Target, holo-[acyl-carrier-protein] synthase from Gammaproteobacteria: MAIWGLGTDIVEVARIEQSLARGNSLVKRVLTPKEQEEMTASVDEAAFLAKRFAAKEACSKAFGRGISAGLSFQHMQVVHNEYGKPEWHFTETAAQWVKEQGISGSHLSISDEKHYAVATVILETD

Starting binder, a 64-residue minibinder: DVIEEFLKILYEFVKSGDKSTLAEQIFLAEFEDFLENNKDKISDEMRKFFEEEVKIVLEFSRSQ

Predicted starting complex, target first:
């Protein structure tokens, strides 16, 4: 197994809070409908969104082609296994790139403090 | 007025000099929220004008 790609991102929660104070367009741009439901049940919506933004931006960096190349935040849904560990569910362009590039595994770690969320993504190949 | 509010959104994005993905997504979200919050004050022609200006600003920012 070899590392195919690596990405990390850090997000200041206050910037997310400021956007949420004006409306919900950032939510709609970043979160899938399922994740939007999860956010409404969360204790801290700004922290929730900051973590998901950091995760998806780190993932786009790990792919190496970014959002502007037809990859959408909607294509990279965060899900959790039975132990609560965050994992990726890729659709559309993200799923296509995974198949085309022979990516055989993916990993996601998300951490936050009061003011920041940070995420790291590793994409593996055989 | 709506034109002044729109120009402030553009100005703050350009003034920031921040080319990060987060800054772009926040800018686009704030513009979309502006359109929704002022939908009764913005004609279809004004909306198209605002959308074109946002596109131009993004293209310019990315080329820097």
């Amino acid at each position: 197994m070899a590392i195919w790609g690596l990405g990390t991102d850090i997000v200041e929660v206050a910037r997310i809070e400021q956007s949420l104070a004006r409306g919900n367009s950032l939510v709609k741009r970043v979160l899938t409908p399922k994740e939007q439901e999860e956010m409404t049940a969360s204790v801290d919506e700004a922290a929730f969104l900051a973590k998901r933004f950091a995760a998806k931006e780190a993932c786009s960096k790990a792919f190496g082609r970014g959002i502007s190349a037809g990859l959408s935040f909607q294509h990279m849904q965060v899900v959790h296994n039975e132990y609560g560990k965050p994992e990726w569910h890729f659709t559309e362009t993200a799923a296509q790139w995974v198949k085309e590039q022979g990516i055989s595994g993916s990993h996601l770690s998300i951490s936050d403090e009061k003011h920041y969320a940070v995420a790291t993504v590793i994409l593996e190949t055989d | 007025d709506v034109i002044e509010e729109f120009l402030k959104i553009l100005y703050e994005f350009v003034k920031s000099g921040d080319k990060s993905t987060l800054a772009e997504q926040i800018f686009l979200a704030e513009f979309e929220d502006f359109l929704e919050n002022n939908k009764d004050k913005i004609s279809d022609e004004m909306r198209k004008f605002f959308e074109e200006e946002v596109k131009i600003v993004l293209e310019f920012s990315r080329s820097q």

The target's site is largely helical, with positive R15, R22 and R29, negative E57, polar S25, and hydrophobic L26, F53 and F73. The binder meets it mainly through helix 2. All structures and outcomes here are computed, not measured.

Mutations are always in the binder, and target residues are marked as such. Each trial is compared with the working design, the best so far.

## Trial 1

Problem: Q25 hydrogen-bonds to target R29 and rests against target F53 and F73. D33 touches target R22 and G23 and hydrogen-bonds to target N24 and S25. Do Q25->F and D33->P enhance predicted binding?

Solution: No, it is greatly diminished, and no reliable pose emerges. Neither new side chain can make those hydrogen bonds, and proline may distort helix 2.

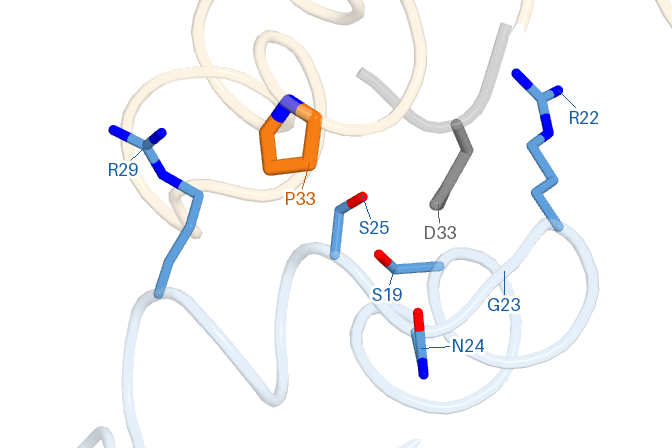
D33->P (old side chain gray, new orange) overlaid on the earlier pose, near target R22, N24 and S25 (blue). Each close-up shows one of several predicted models, with close polar atoms joined by dashes; the text follows the consensus of the predictions, so the two can differ.

## Trial 2

Problem: Q25 is unchanged, and L28 lies against target R29. Q25->H with L28->R: keep or toss?

Solution: Toss; predicted binding worsens sharply, leaving the pose uncertain. Arginine may repel target R29, and histidine may fit poorly.

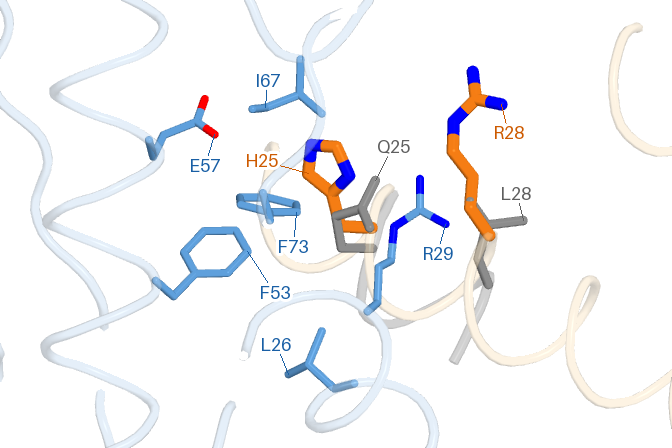
Q25->H and L28->R near target R29, F53 and F73.

## Trial 3

Problem: L22 and I26 both touch target R15, and L22 also meets target F53. With L22->E and I26->A, would the binder be expected to hold on more firmly?

Solution: No, far less firmly, with no dependable placement. Charge beside an aromatic ring and a shortened side chain both plausibly weaken hydrophobic packing.

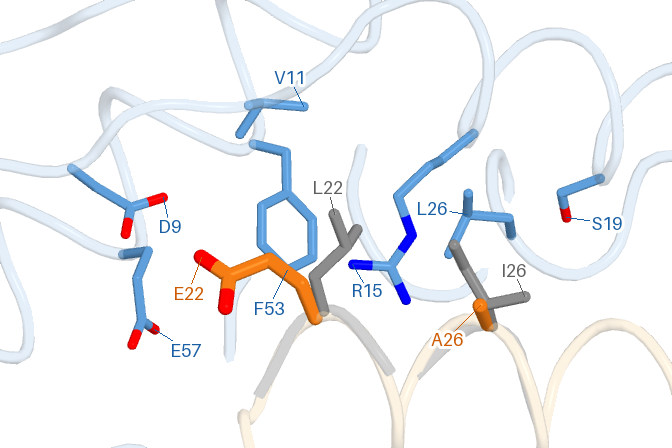
L22->E and I26->A overlaid on the earlier pose, near target R15 and F53.

## Trial 4

Problem: E30 forms a salt bridge with target R22, and E32 with target R29. Classify E30->Y with E32->M as enhancing, reducing or neutral for predicted affinity.

Solution: Strongly reducing; the model settles on no pose. Removing two negative charges opposite arginines is a likely cause.

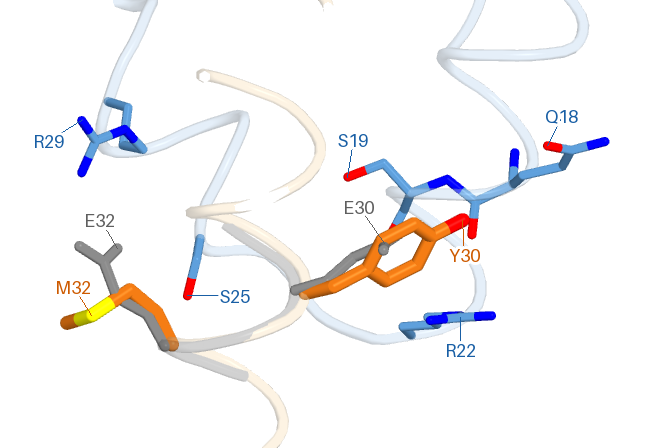
E30->Y and E32->M overlaid on the earlier pose, near target R22 and R29.

## Trial 5

Problem: Q25 hydrogen-bonds to target R29, while F50, in helix 3, has no steady target contact. If Q25->E and F50->M were the only differences, would predicted binding stay the same?

Solution: No, it would increase, and this becomes the working design. E25 forms a salt bridge with target R29 and still meets target F53 and F73. Adding charge while keeping shape probably helps, though M50, still off the interface, may contribute.

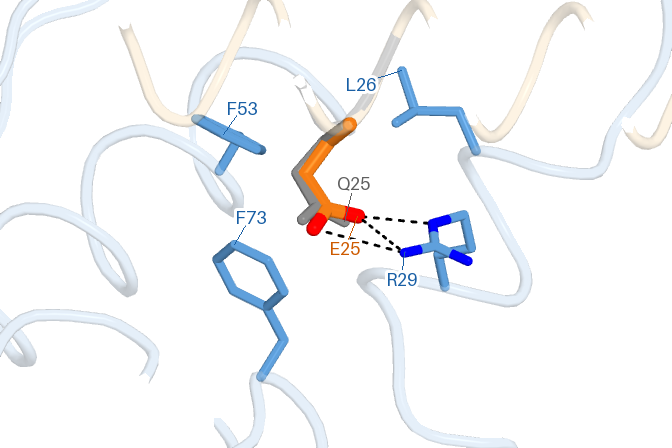
Q25->E near target R29, F53 and F73.

## Trial 6

Problem: E25 and L28 both engage target R29. Is predicted binding enhanced by E25->G with L28->F?

Solution: No, it falls steeply, and the pose is unresolved. Glycine gives up the salt bridge and the packing against aromatics, while phenylalanine may crowd the arginine.

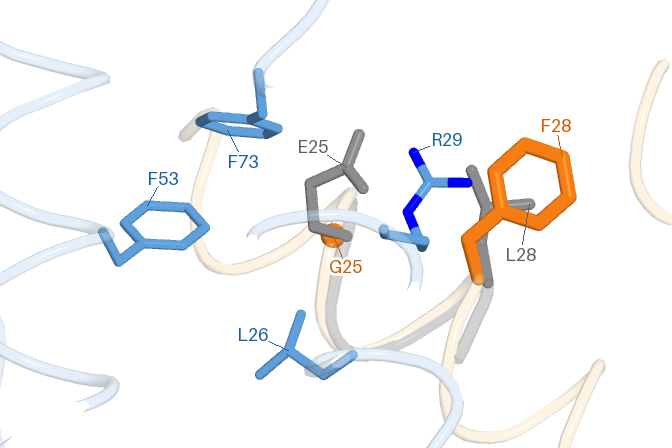
E25->G and L28->F near target R29, F53 and F73.

## Trial 7

Problem: L22 contacts target R15 and F53, and A29 sits against target S25 and L26. L22->S with A29->M: keep or toss?

Solution: Toss; modelled binding is much worse, with no trustworthy pose. Serine probably leaves a gap, and methionine may overfill alanine's space.

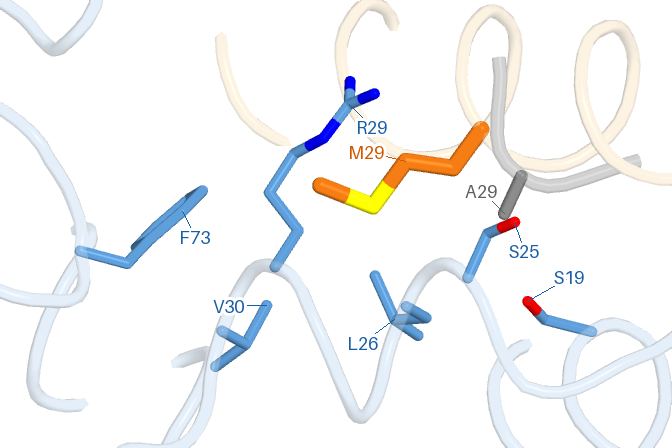
A29->M near target S25 and L26.

## Trial 8

Problem: A23 only grazes target R15, while E25 and L28 engage target R29. Would A23->V, E25->R and L28->V give a firmer predicted hold?

Solution: No, a far weaker one, without a clear pose. Charge reversal opposite target R29 is the obvious suspect, although both valines also favor helices less.

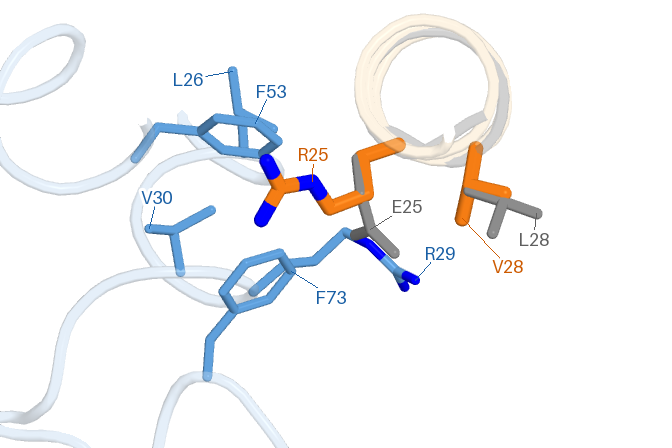
E25->R and L28->V overlaid on the earlier pose, near target R29, F53 and F73.

## Trial 9

Problem: D18, in a loop, forms a salt bridge with target R15, as E25 does with target R29. Classify the predicted effect on affinity of D18->M with E25->Q.

Solution: Strongly reducing, with no reliable placement. Both salt bridges become impossible. Since the starting binder docks with Q25, losing D18 may matter more.

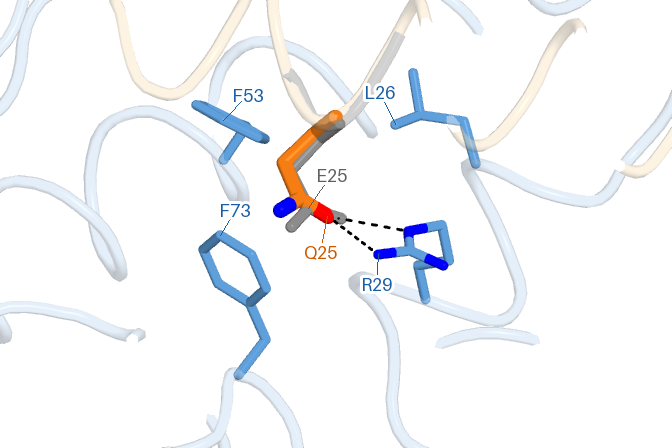
E25->Q near target R29, F53 and F73.

## Trial 10

Problem: T21 hydrogen-bonds to target E57, and E32 pairs with target R29. With T21->N and E32->I, would computed binding stay the same?

Solution: No, it would drop greatly. N21 only brushes target F53 and E57, and I32 scarcely reaches target R29. L22 and I26 gain contacts with target I16 and S19 respectively, but E30 and D33 lose their packing against target R22, and E25 lies close to the like-charged target E57. Losing two polar anchors seems to shift the helix.

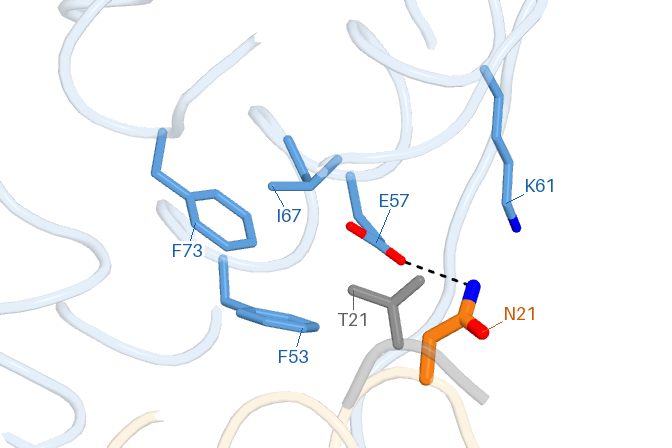
T21->N near target F53, E57 and I67.

## Trial 11

Problem: I26 touches target R15, E30 rests against target R22, and R47, in helix 3, has no steady target contact. Do I26->L, E30->H and R47->K enhance predicted binding?

Solution: Yes, and all three enter the working design. L26 and H30 keep the same partners, and K47 stays off the interface, so contacts do not explain the gain. Leucine's greater preference for helices might help.

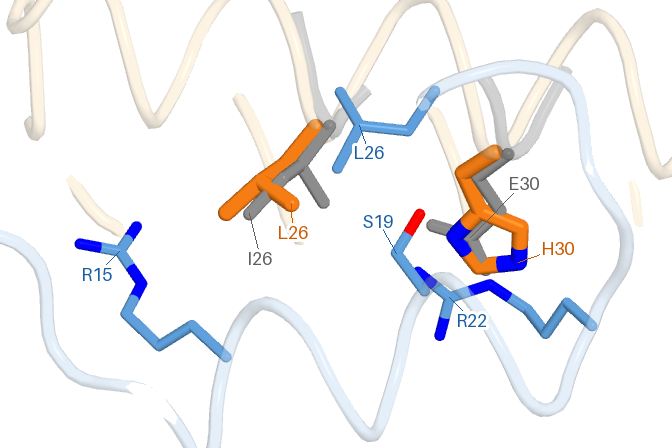
I26->L and E30->H near target R15 and R22.

## Trial 12

Problem: D18 pairs with target R15, L28 lies against target R29, and A29 meets target S25 and L26. D18->G, L28->F and A29->P: keep or toss?

Solution: Toss; predicted binding worsens greatly, and no pose is convincing. A lost salt bridge, added bulk and a proline within helix 2 could each be responsible.

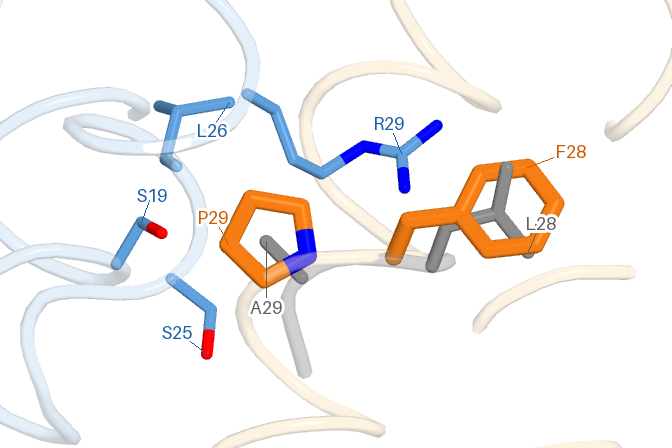
A29->P and L28->F overlaid on the earlier pose, near target S25, L26 and R29.

## Trial 13

Problem: Neither L7, in helix 1, nor E24, in helix 2, steadily touches the target. Would L7->K with E24->Q give a firmer predicted hold?

Solution: Yes, and both join the working design. Neither new residue makes a steady contact, so any effect is presumably indirect, perhaps through the binder's fold or overall charge.

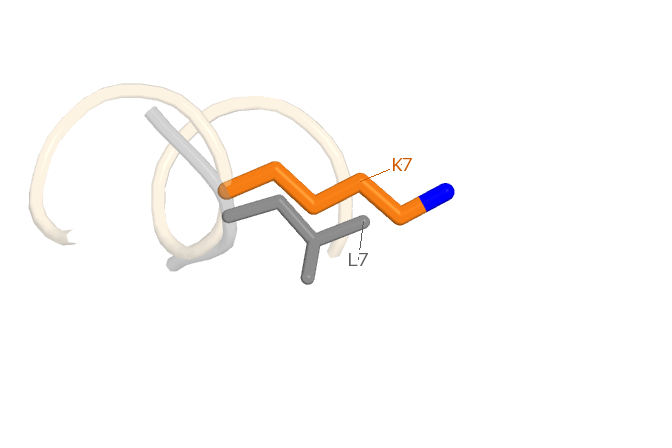
L7->K, with no target residue close enough to draw.

## Trial 14

Problem: D18 and L22 engage target R15, L22 also meets target F53, and A29 faces target S25 and L26. Classify the predicted effect on affinity of D18->T, L22->F and A29->L.

Solution: Strongly reducing; the binder's placement is uncertain. Threonine lacks the charge for a salt bridge, and the two larger side chains may hold the helix away.

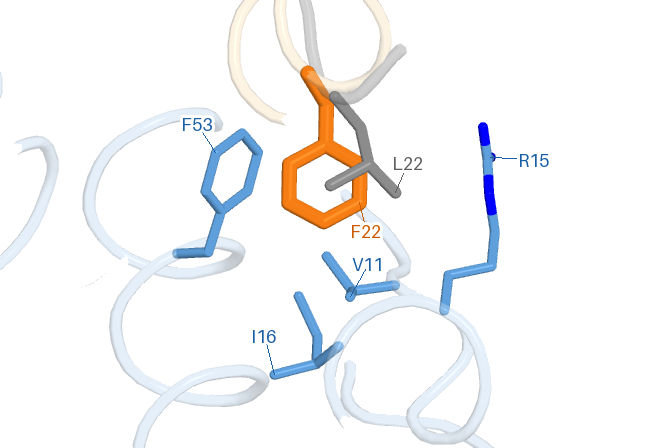
L22->F overlaid on the earlier pose, near target V11, R15, I16 and F53.

## Trial 15

Problem: E52, I56 and S61 lie in helix 3 without steady target contacts. With E52->A, I56->A and S61->M, would predicted binding stay the same?

Solution: Yes, about the same, so the working design stands. The replacements also stay off the interface, which probably explains the tolerance.

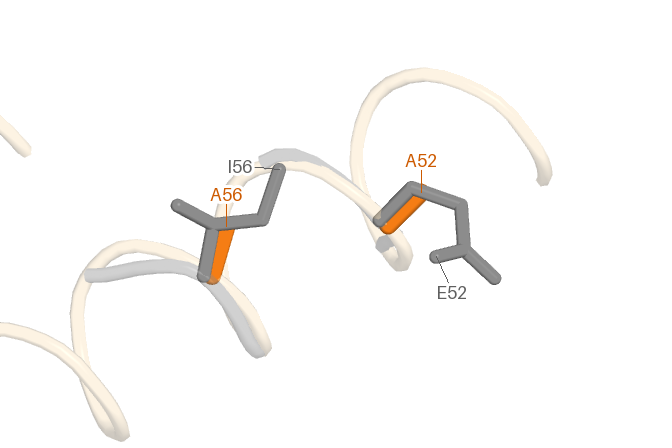
E52->A and I56->A, with no target residue close enough to draw.

## Trial 16

Problem: L22 contacts target R15 and F53, and E25 pairs with target R29. Do L22->M and E25->N enhance predicted binding?

Solution: No, it is diminished, and the variant is dropped. M22 keeps target F53, trades target R15 for V11, and makes a backbone hydrogen bond to target E57. N25 still meets target F53 and F73 but only hydrogen-bonds to target R29. Binder L26 gains target L26 and F53, while T21 loses its packing against target E57. The new contacts apparently cannot offset the lost salt bridge and packing.

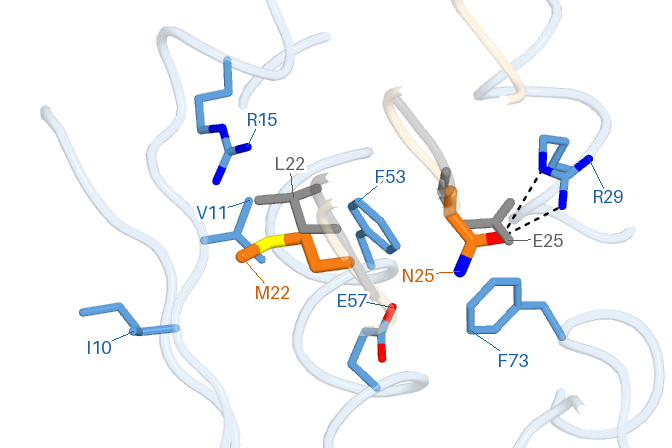
E25->N and L22->M near target V11, R15, R29, F53 and E57.

## The resulting design

The best design, from trial 13, carries L7->K, E24->Q, Q25->E, I26->L, E30->H, R47->K and F50->M. It is predicted to bind far better than the starting binder, with a confidently modelled interface.

Final binder: DVIEEFKKILYEFVKSGDKSTLAQELFLAHFEDFLENNKDKISDEMKKFMEEEVKIVLEFSRSQ

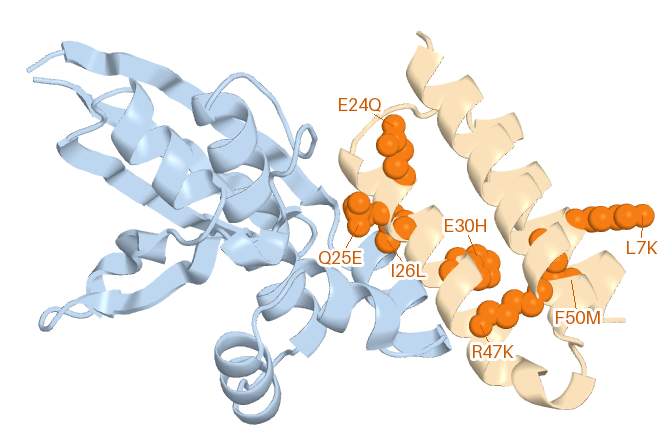
The final complex, with the target pale blue, the binder pale orange and the mutated side chains as orange spheres.

## What this target wants

Every trial combines mutations, so individual preferences are inferences. The predictions favor acidic side chains opposite two target arginines: D18 for target R15, and E25 and E32 for target R29. E25 also packs against target F53 and F73. Opposite target R22, histidine serves at binder position 30, so an acid is not essential there.

They also favor keeping the polar anchors: T21 on target E57, D33 on target N24 and S25, and the untested N37 on the backbone of target R22. Between these, medium-sized hydrophobic side chains suit binder positions 22, 26 and 28, with leucine at each, and small A29 fits against target S25 and L26.

The predictions argue against positive charge facing target R29, proline in helix 2, extra bulk at binder positions 28 and 29, and small or charged replacements for L22.